# Mutating a nanobody against an Acetobacteraceae S4 domain protein

The target is an RNA-binding S4 domain-containing protein from Acetobacteraceae.

Target sequence: MSRRGARDVVGPREEAPQAQRLDLWLWHARFARSRNDCAEFIAAGQVRINRQRTVKAHAQVHLDDVLTLPSPDRRSVMVIRVAGFARRREGASAARMLYDVIPEIDEKHHT

Starting nanobody, with both chains numbered sequentially: DVQLVESGGGLVQAGGSLRLSCAASGFTFSRYLDYWGRQAPGKGREWVSGIDSRDGSTAYASSVKGRFTISRDNAKNTLYLQMNNLKPEDTALYYCARVELFGDDGLPPILEHWGQGTQVTVSS

Here is the predicted structure of the unmutated complex.
Amino acid sequence: MSRRGARDVVGPREEAPQAQRLDLWLWHARFARSRNDCAEFIAAGQVRINRQRTVKAHAQVHLDDVLTLPSPDRRSVMVIRVAGFARRREGASAARMLYDVIPEIDEKHHT
Amino acid sequence: DVQLVESGGGLVQAGGSLRLSCAASGFTFSRYLDYWGRQAPGKGREWVSGIDSRDGSTAYASSVKGRFTISRDNAKNTLYLQMNNLKPEDTALYYCARVELFGDDGLPPILEHWGQGTQVTVSS
Repeated sequence: MSRRGARDVVGPREEAPQAQRLDLWLWHARFARSRNDCAEFIAAGQVRINRQRTVKAHAQVHLDDVLTLPSPDRRSVMVIRVAGFARRREGASAARMLYDVIPEIDEKHHT
Repeated sequence: DVQLVESGGGLVQAGGSLRLSCAASGFTFSRYLDYWGRQAPGKGREWVSGIDSRDGSTAYASSVKGRFTISRDNAKNTLYLQMNNLKPEDTALYYCARVELFGDDGLPPILEHWGQGTQVTVSS
């Protein structure tokens, strides 16, 4: 058991706020396959932090910030709340624990 | 379609144990993540634990690590949460969720499915 964090969980800190660069957070949360891809869609203006569009990859993300960003298939928009921070890119189970999806009531009448 | 139904909640004294179950029906066994989450009165939602259907890897919130264990029984299509050494702060509505994975890298999915929840109350 000499390895740090082999079974560690990702969770929010309940005390002081923690911040992380937007591109790094998106990469840790697995919203893209690479940090470069994250930086590209940020620069294209496809991300909002608390309803404010940002093009700066180094913009800070804080606990409970609300992000608006493209869905992974690029066909829709996701609204999420930041629930935690990771120190590295971990597996999918841990990555999903970094955010909550804010549900939307959709009255679209498609099949 | 997928239906998720939680059970196993109840009233328990501090230090006790409960095992929650989440029965899934109407679903496929392809690629997904299963989660337990909880919401205490007056607090926001909190992810508790997750398990990846593909390789069985798990994740836990720091507040429950070492006390809670997530597992799945694929033959019964059932997700479990074994909760030991329960504390009053574990009192919450516990719900399961299934998140369908997009692509092989586990990118966030298009669809999430949620159960209705089961109440766990831990008395001091």

Everything said here about structure and binding comes from computed predictions, not measurements.

## Candidate 1: D105N

D105N, in CDR3, ranks about level with the starting nanobody, which remains the template (the best design so far). Binder D105 forms a salt bridge with target R33 and a backbone hydrogen bond to target R30, whereas asparagine only brushes R33. Apparently these contacts are dispensable.

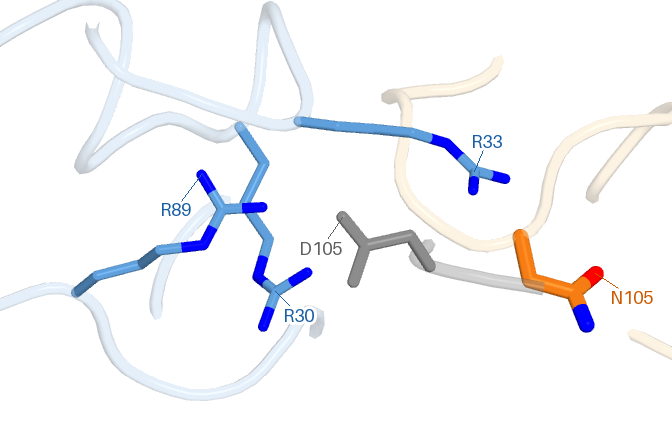
D105N beside target R30, R33 and R89, with the old side chain gray, the new one orange and target residues blue. The close-ups each come from a single predicted structure, whose polar contacts are dashed; the text counts only contacts that most of the models share.

## Candidate 2: Y35Q+G50T+A59H

Y35Q+G50T+A59H is predicted to bind far more weakly. In the template, CDR1's Y35 hydrogen-bonds to the backbone of target A92 and S93 and lies against R96 and M97. In CDR2, G50 grazes this same target helix and A59 rests on its S93 and A94. The mutant cannot be placed reliably. Larger CDR2 side chains may crowd the helix, but no single mutation can be blamed.

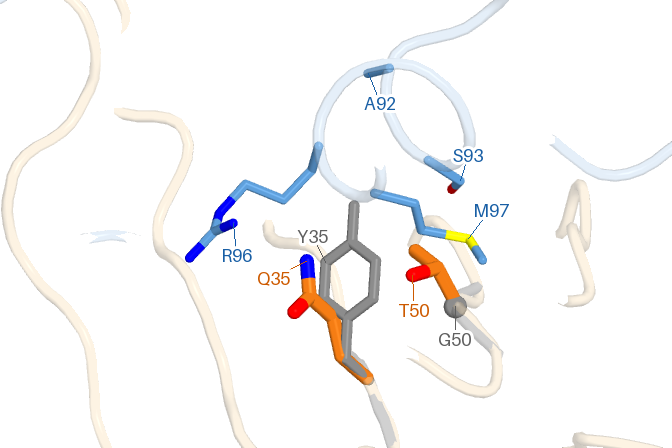
Y35Q and G50T overlaid on the template's pose, with target A92, S93, R96 and M97.

## Candidate 3: L33S+I51S+L107W

Predicted binding is much weaker with L33S+I51S+L107W. Originally, L33 in CDR1 meets target A92, I51 in CDR2 skims target S93, and L107 in CDR3 meets target A32. No dependable binding mode emerges afterward. The serines remove hydrophobic surface while tryptophan adds bulk, and either could be responsible.

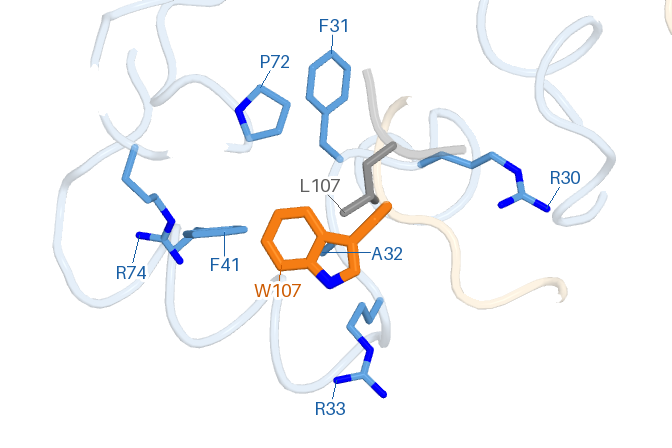
L107W among target residues including R30, A32, R33 and P72.

## Candidate 4: F102Y+P109F+L111F

Together, the CDR3 mutations F102Y+P109F+L111F are predicted to be harmless, but bring no gain and are not kept. Binder P109 only grazes target P72, and neither the other two original residues nor any replacement holds a steady contact, which may explain the indifference.

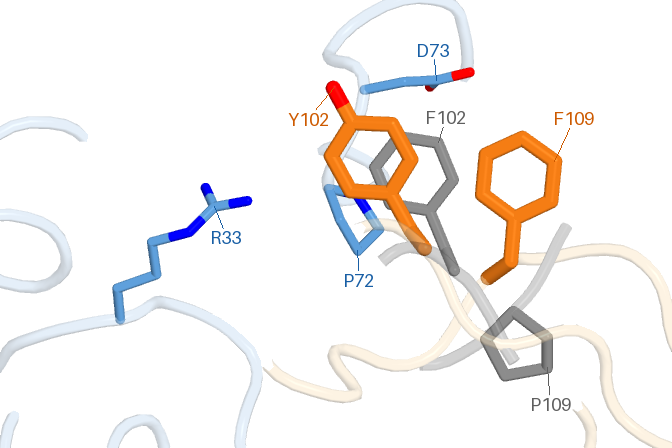
P109F and F102Y with target R33, P72 and D73.

## Candidate 5: E112Y

E112Y ranks far lower. This CDR3 glutamate forms a salt bridge with target R96 and leans on target V101. With tyrosine, the nanobody's placement becomes uncertain, plausibly because a bulky neutral ring cannot replace the charge pair.

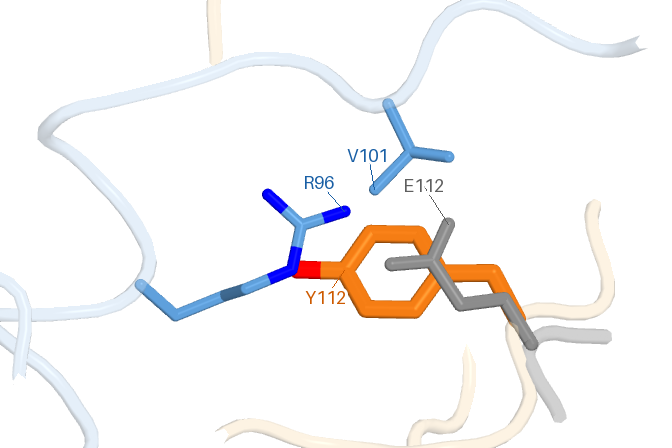
E112Y superimposed on the template's pose, beside target R96 and V101.

## Candidate 6: E112I

With E112I, predicted binding is weaker. Isoleucine might suit target V101, but it cannot pair with target R96, and the modelled complex is again unreliable. Both replacements point to the glutamate's charge as the useful feature.

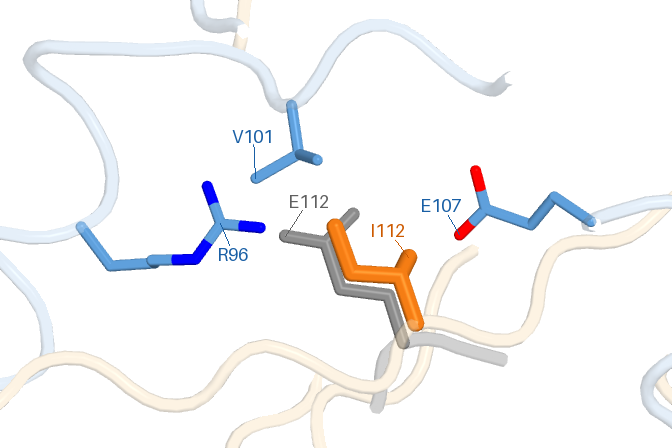
E112I with target R96, V101 and E107.

## Candidate 7: F102D

F102D, in CDR3, is predicted to be very harmful. The phenylalanine has no steady target contact in this template, so contacts do not explain why the mutant lacks a convincing binding mode. Perhaps the ring supports the loop's shape.

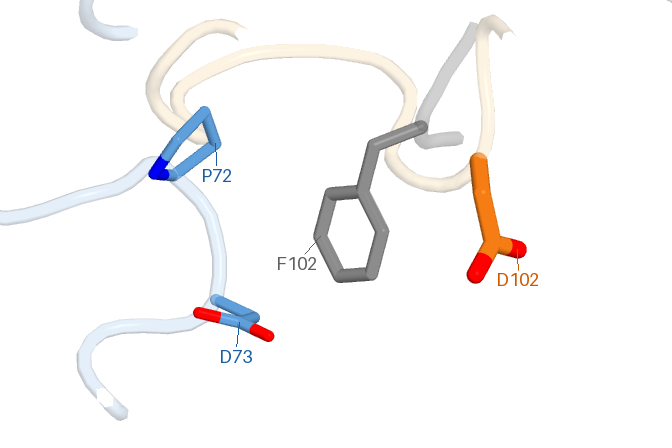
F102D overlaid on the template's pose, near target P72 and D73.

## Candidate 8: G50Q

G50Q ranks much lower than the template. The CDR2 glycine lightly touches target S93 and M97, and glutamine leaves the docking unresolved. There is probably too little room for a long side chain.

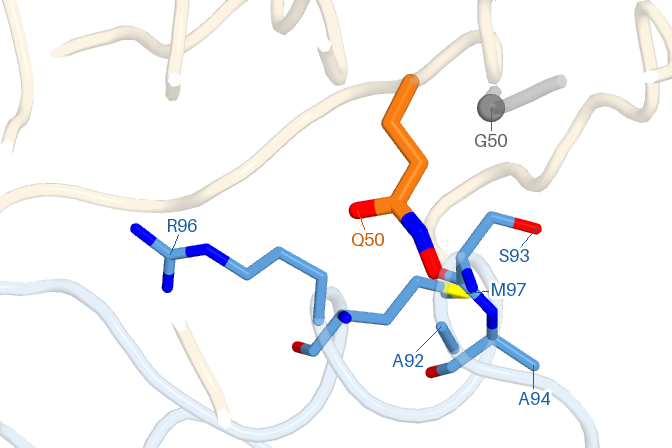
G50Q with target A92, S93, A94, R96 and M97.

## Candidate 9: L33A

The nanobody is predicted to bind far more weakly with L33A. Trimming the CDR1 leucine that rests on target A92 is enough to unsettle the modelled complex, suggesting that hydrophobic bulk matters opposite this small residue.

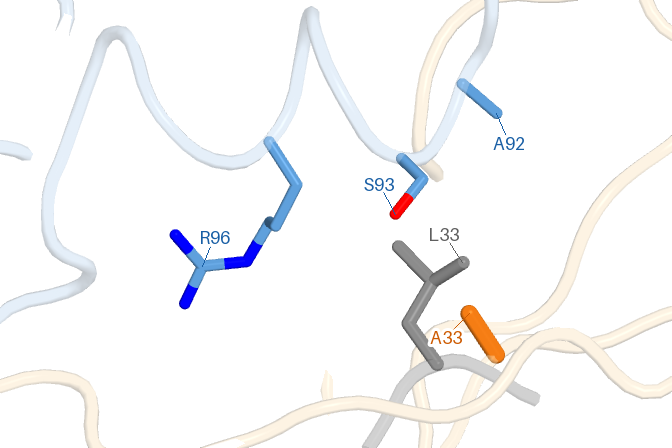
L33A beside target A92, S93 and R96.

## Candidate 10: G50A

G50A ranks lower. The added methyl group presses against target S93, while binder Y35 loses its hydrogen bond to S93 and its packing with S93 and M97. New hydrogen bonds, from binder Y35 to target R96 and binder S57 to target S93, apparently fail to compensate.

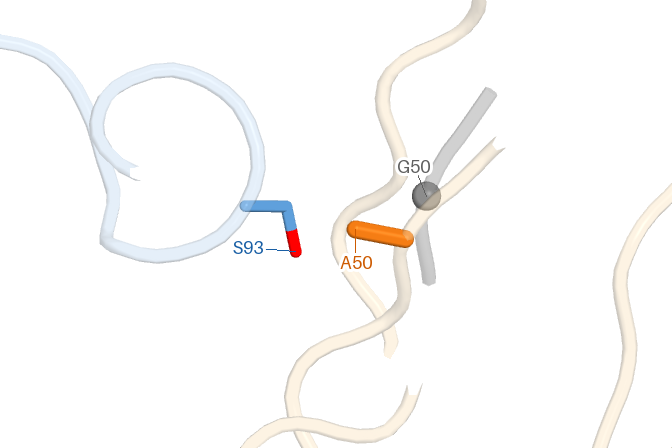
G50A next to target S93.

## Candidate 11: P109R

P109R is predicted to bind more tightly and becomes the template. Where the CDR3 proline merely grazed target P72, arginine forms a salt bridge with neighbouring D73, a likely source of the gain.

Removing proline may also let the loop resettle: binder L107 now meets target R30, and binder I110 meets target M78. Elsewhere, binder S57 gains a backbone hydrogen bond to target S93, while binder Y35 loses its hold on target S93 and M97.

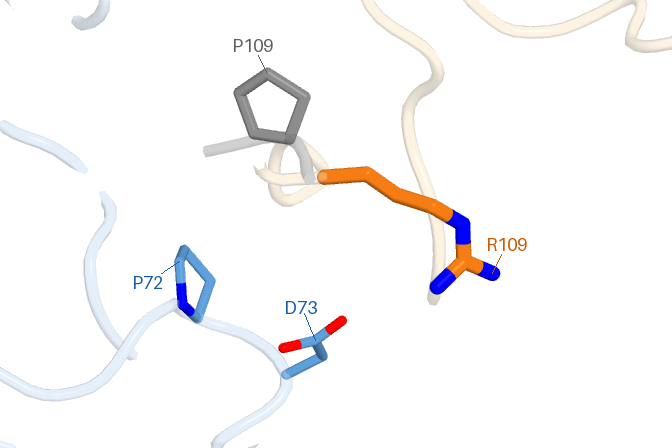
P109R with target P72 and D73.

## Candidate 12: F102Y

On the new template, F102Y makes predicted binding much weaker. Binder F102 now lies against target P72 and D73, but tyrosine hardly reaches P72. Binder P108 also loses target P72, and binder L33 loses target R96. This mutation was tolerated within candidate 4, so the extra hydroxyl may matter only once the ring sits against the target.

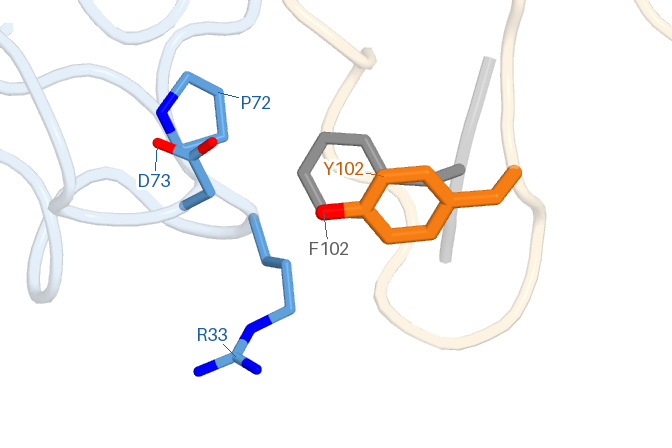
F102Y near target R33, P72 and D73.

## Candidate 13: G50A

G50A leaves the ranking essentially unchanged this time and is not kept. Alanine again rests on target S93, and binder L107 picks up target R33. The binder Y35 contacts lost in candidate 10 are already gone, which may be why the methyl group is now tolerated.

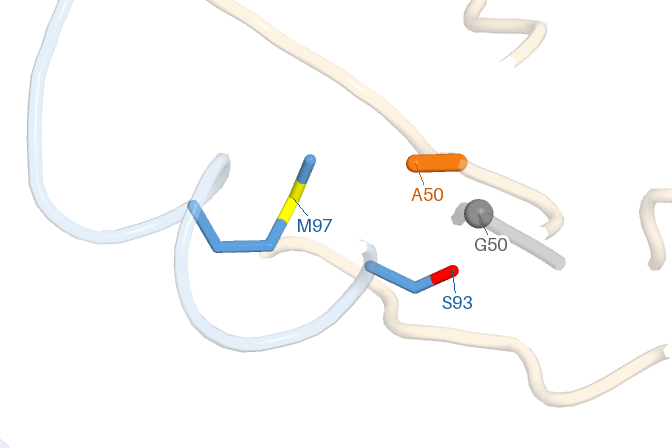
G50A with target S93 and M97.

## Candidate 14: Y32F

Y32F, in CDR1, ranks higher and joins P109R in the template. Neither ring steadily contacts the target, so the effect of removing the hydroxyl is presumably indirect. Binder G50 gains a backbone hydrogen bond to target S93, and binder I110 gains contact with target S76.

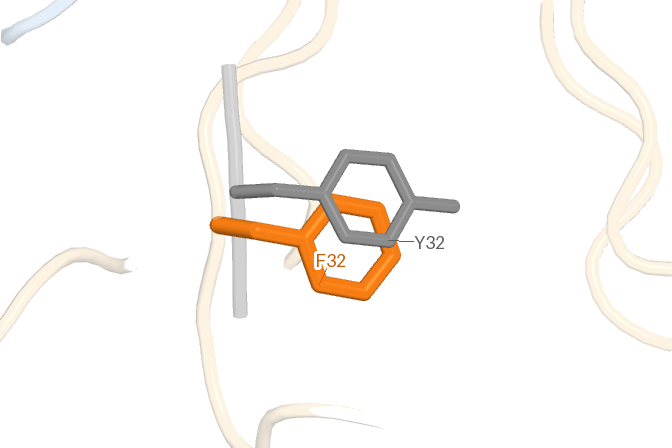
Y32F, with no target residue close enough to draw.

## Candidate 15: Y35F+R109Q+E112R

Y35F+R109Q+E112R is predicted to be strongly harmful. Binder Y35 by now only skims target R96, but binder R109 and E112 form salt bridges with target D73 and R96, respectively. The mutant has no trustworthy placement. Neutralizing one charge and reversing the other is a plausible cause, though the three effects are not separated.

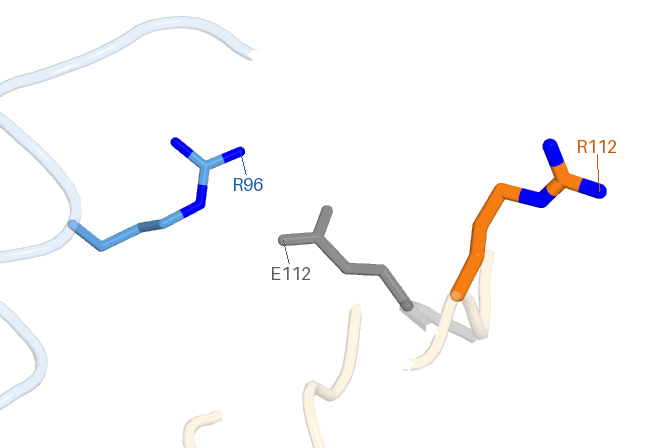
E112R superimposed on the template's pose, beside target R96.

## Candidate 16: Y35K+L101T+R109K

Y35K+L101T+R109K ranks far lower, and its binding geometry is uncertain. Lysine at binder position 35 could repel target R96, while threonine shortens a CDR3 side chain that meets target A92. Lysine at 109 keeps its charge but may reach target D73 less well. Any of these could contribute.

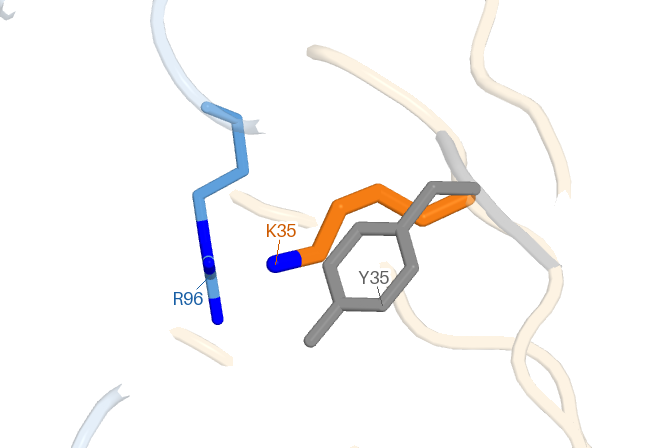
Y35K overlaid on the template's pose, near target R96.

## Candidate 17: F29Y+Y35L+L111S

Predicted binding is stronger with F29Y+Y35L+L111S, and all three are kept. Binder positions 29 (CDR1) and 111 (CDR3) have no steady target contact before or after. L35 brushes target R96, as tyrosine did, and also M97. Binder framework residue W47 regains hydrogen bonds to target D100 and the Y99 backbone, while binder G50 loses its bond to target S93. Better seating of W47 may explain the gain, but no mutation can be credited alone.

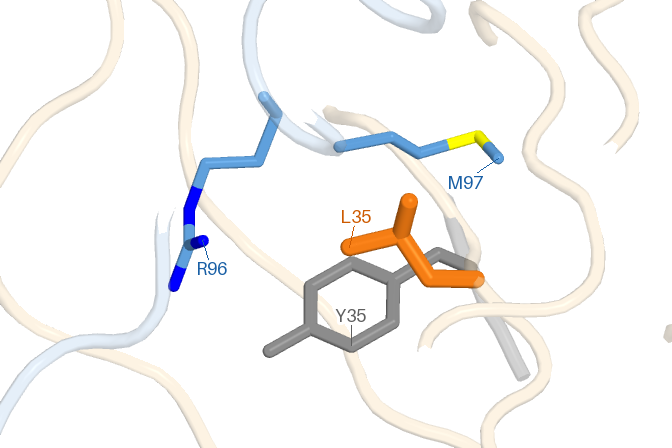
Y35L with target R96 and M97.

## The final design

Candidate 17 is the overall best, carrying F29Y+Y32F+Y35L+P109R+L111S. It ranks far higher than the start, with a confidently predicted interface.

Final sequence: DVQLVESGGGLVQAGGSLRLSCAASGFTYSRFLDLWGRQAPGKGREWVSGIDSRDGSTAYASSVKGRFTISRDNAKNTLYLQMNNLKPEDTALYYCARVELFGDDGLPRISEHWGQGTQVTVSS

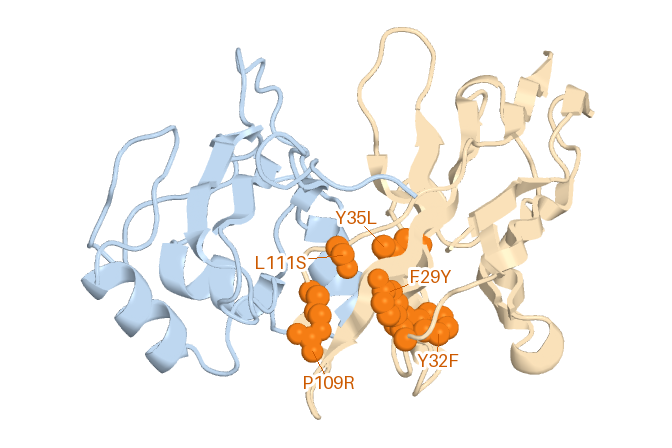
The final complex, with the target pale blue, the binder pale orange and side chains that differ from the start as orange spheres.

## What this target wants from a binder

At the target helix spanning A92 to M97, the predictions favor close packing with a complementary charge. Binder L33 and L101 cover target A92, CDR2 makes backbone hydrogen bonds to target S93, and binder E112 pairs with target R96. Binder W47 rests on target M97 and hydrogen-bonds to the adjoining strand. Single mutations best support a bulky hydrophobe at binder position 33, an acid at 112 and glycine at 50, with alanine tolerated there after P109R.

At the target loop around P72 and D73, they favor phenylalanine at binder position 102 and arginine at 109, even with target R75 nearby. Binder L107, P108 and I110 add nonpolar contacts, while the charge on binder D105 looks optional, at least in the starting design.

The predictions argue against shrinking binder L33, putting a long side chain at 50, removing the acid at 112, or replacing F102 with aspartate or, once it meets the target, even tyrosine.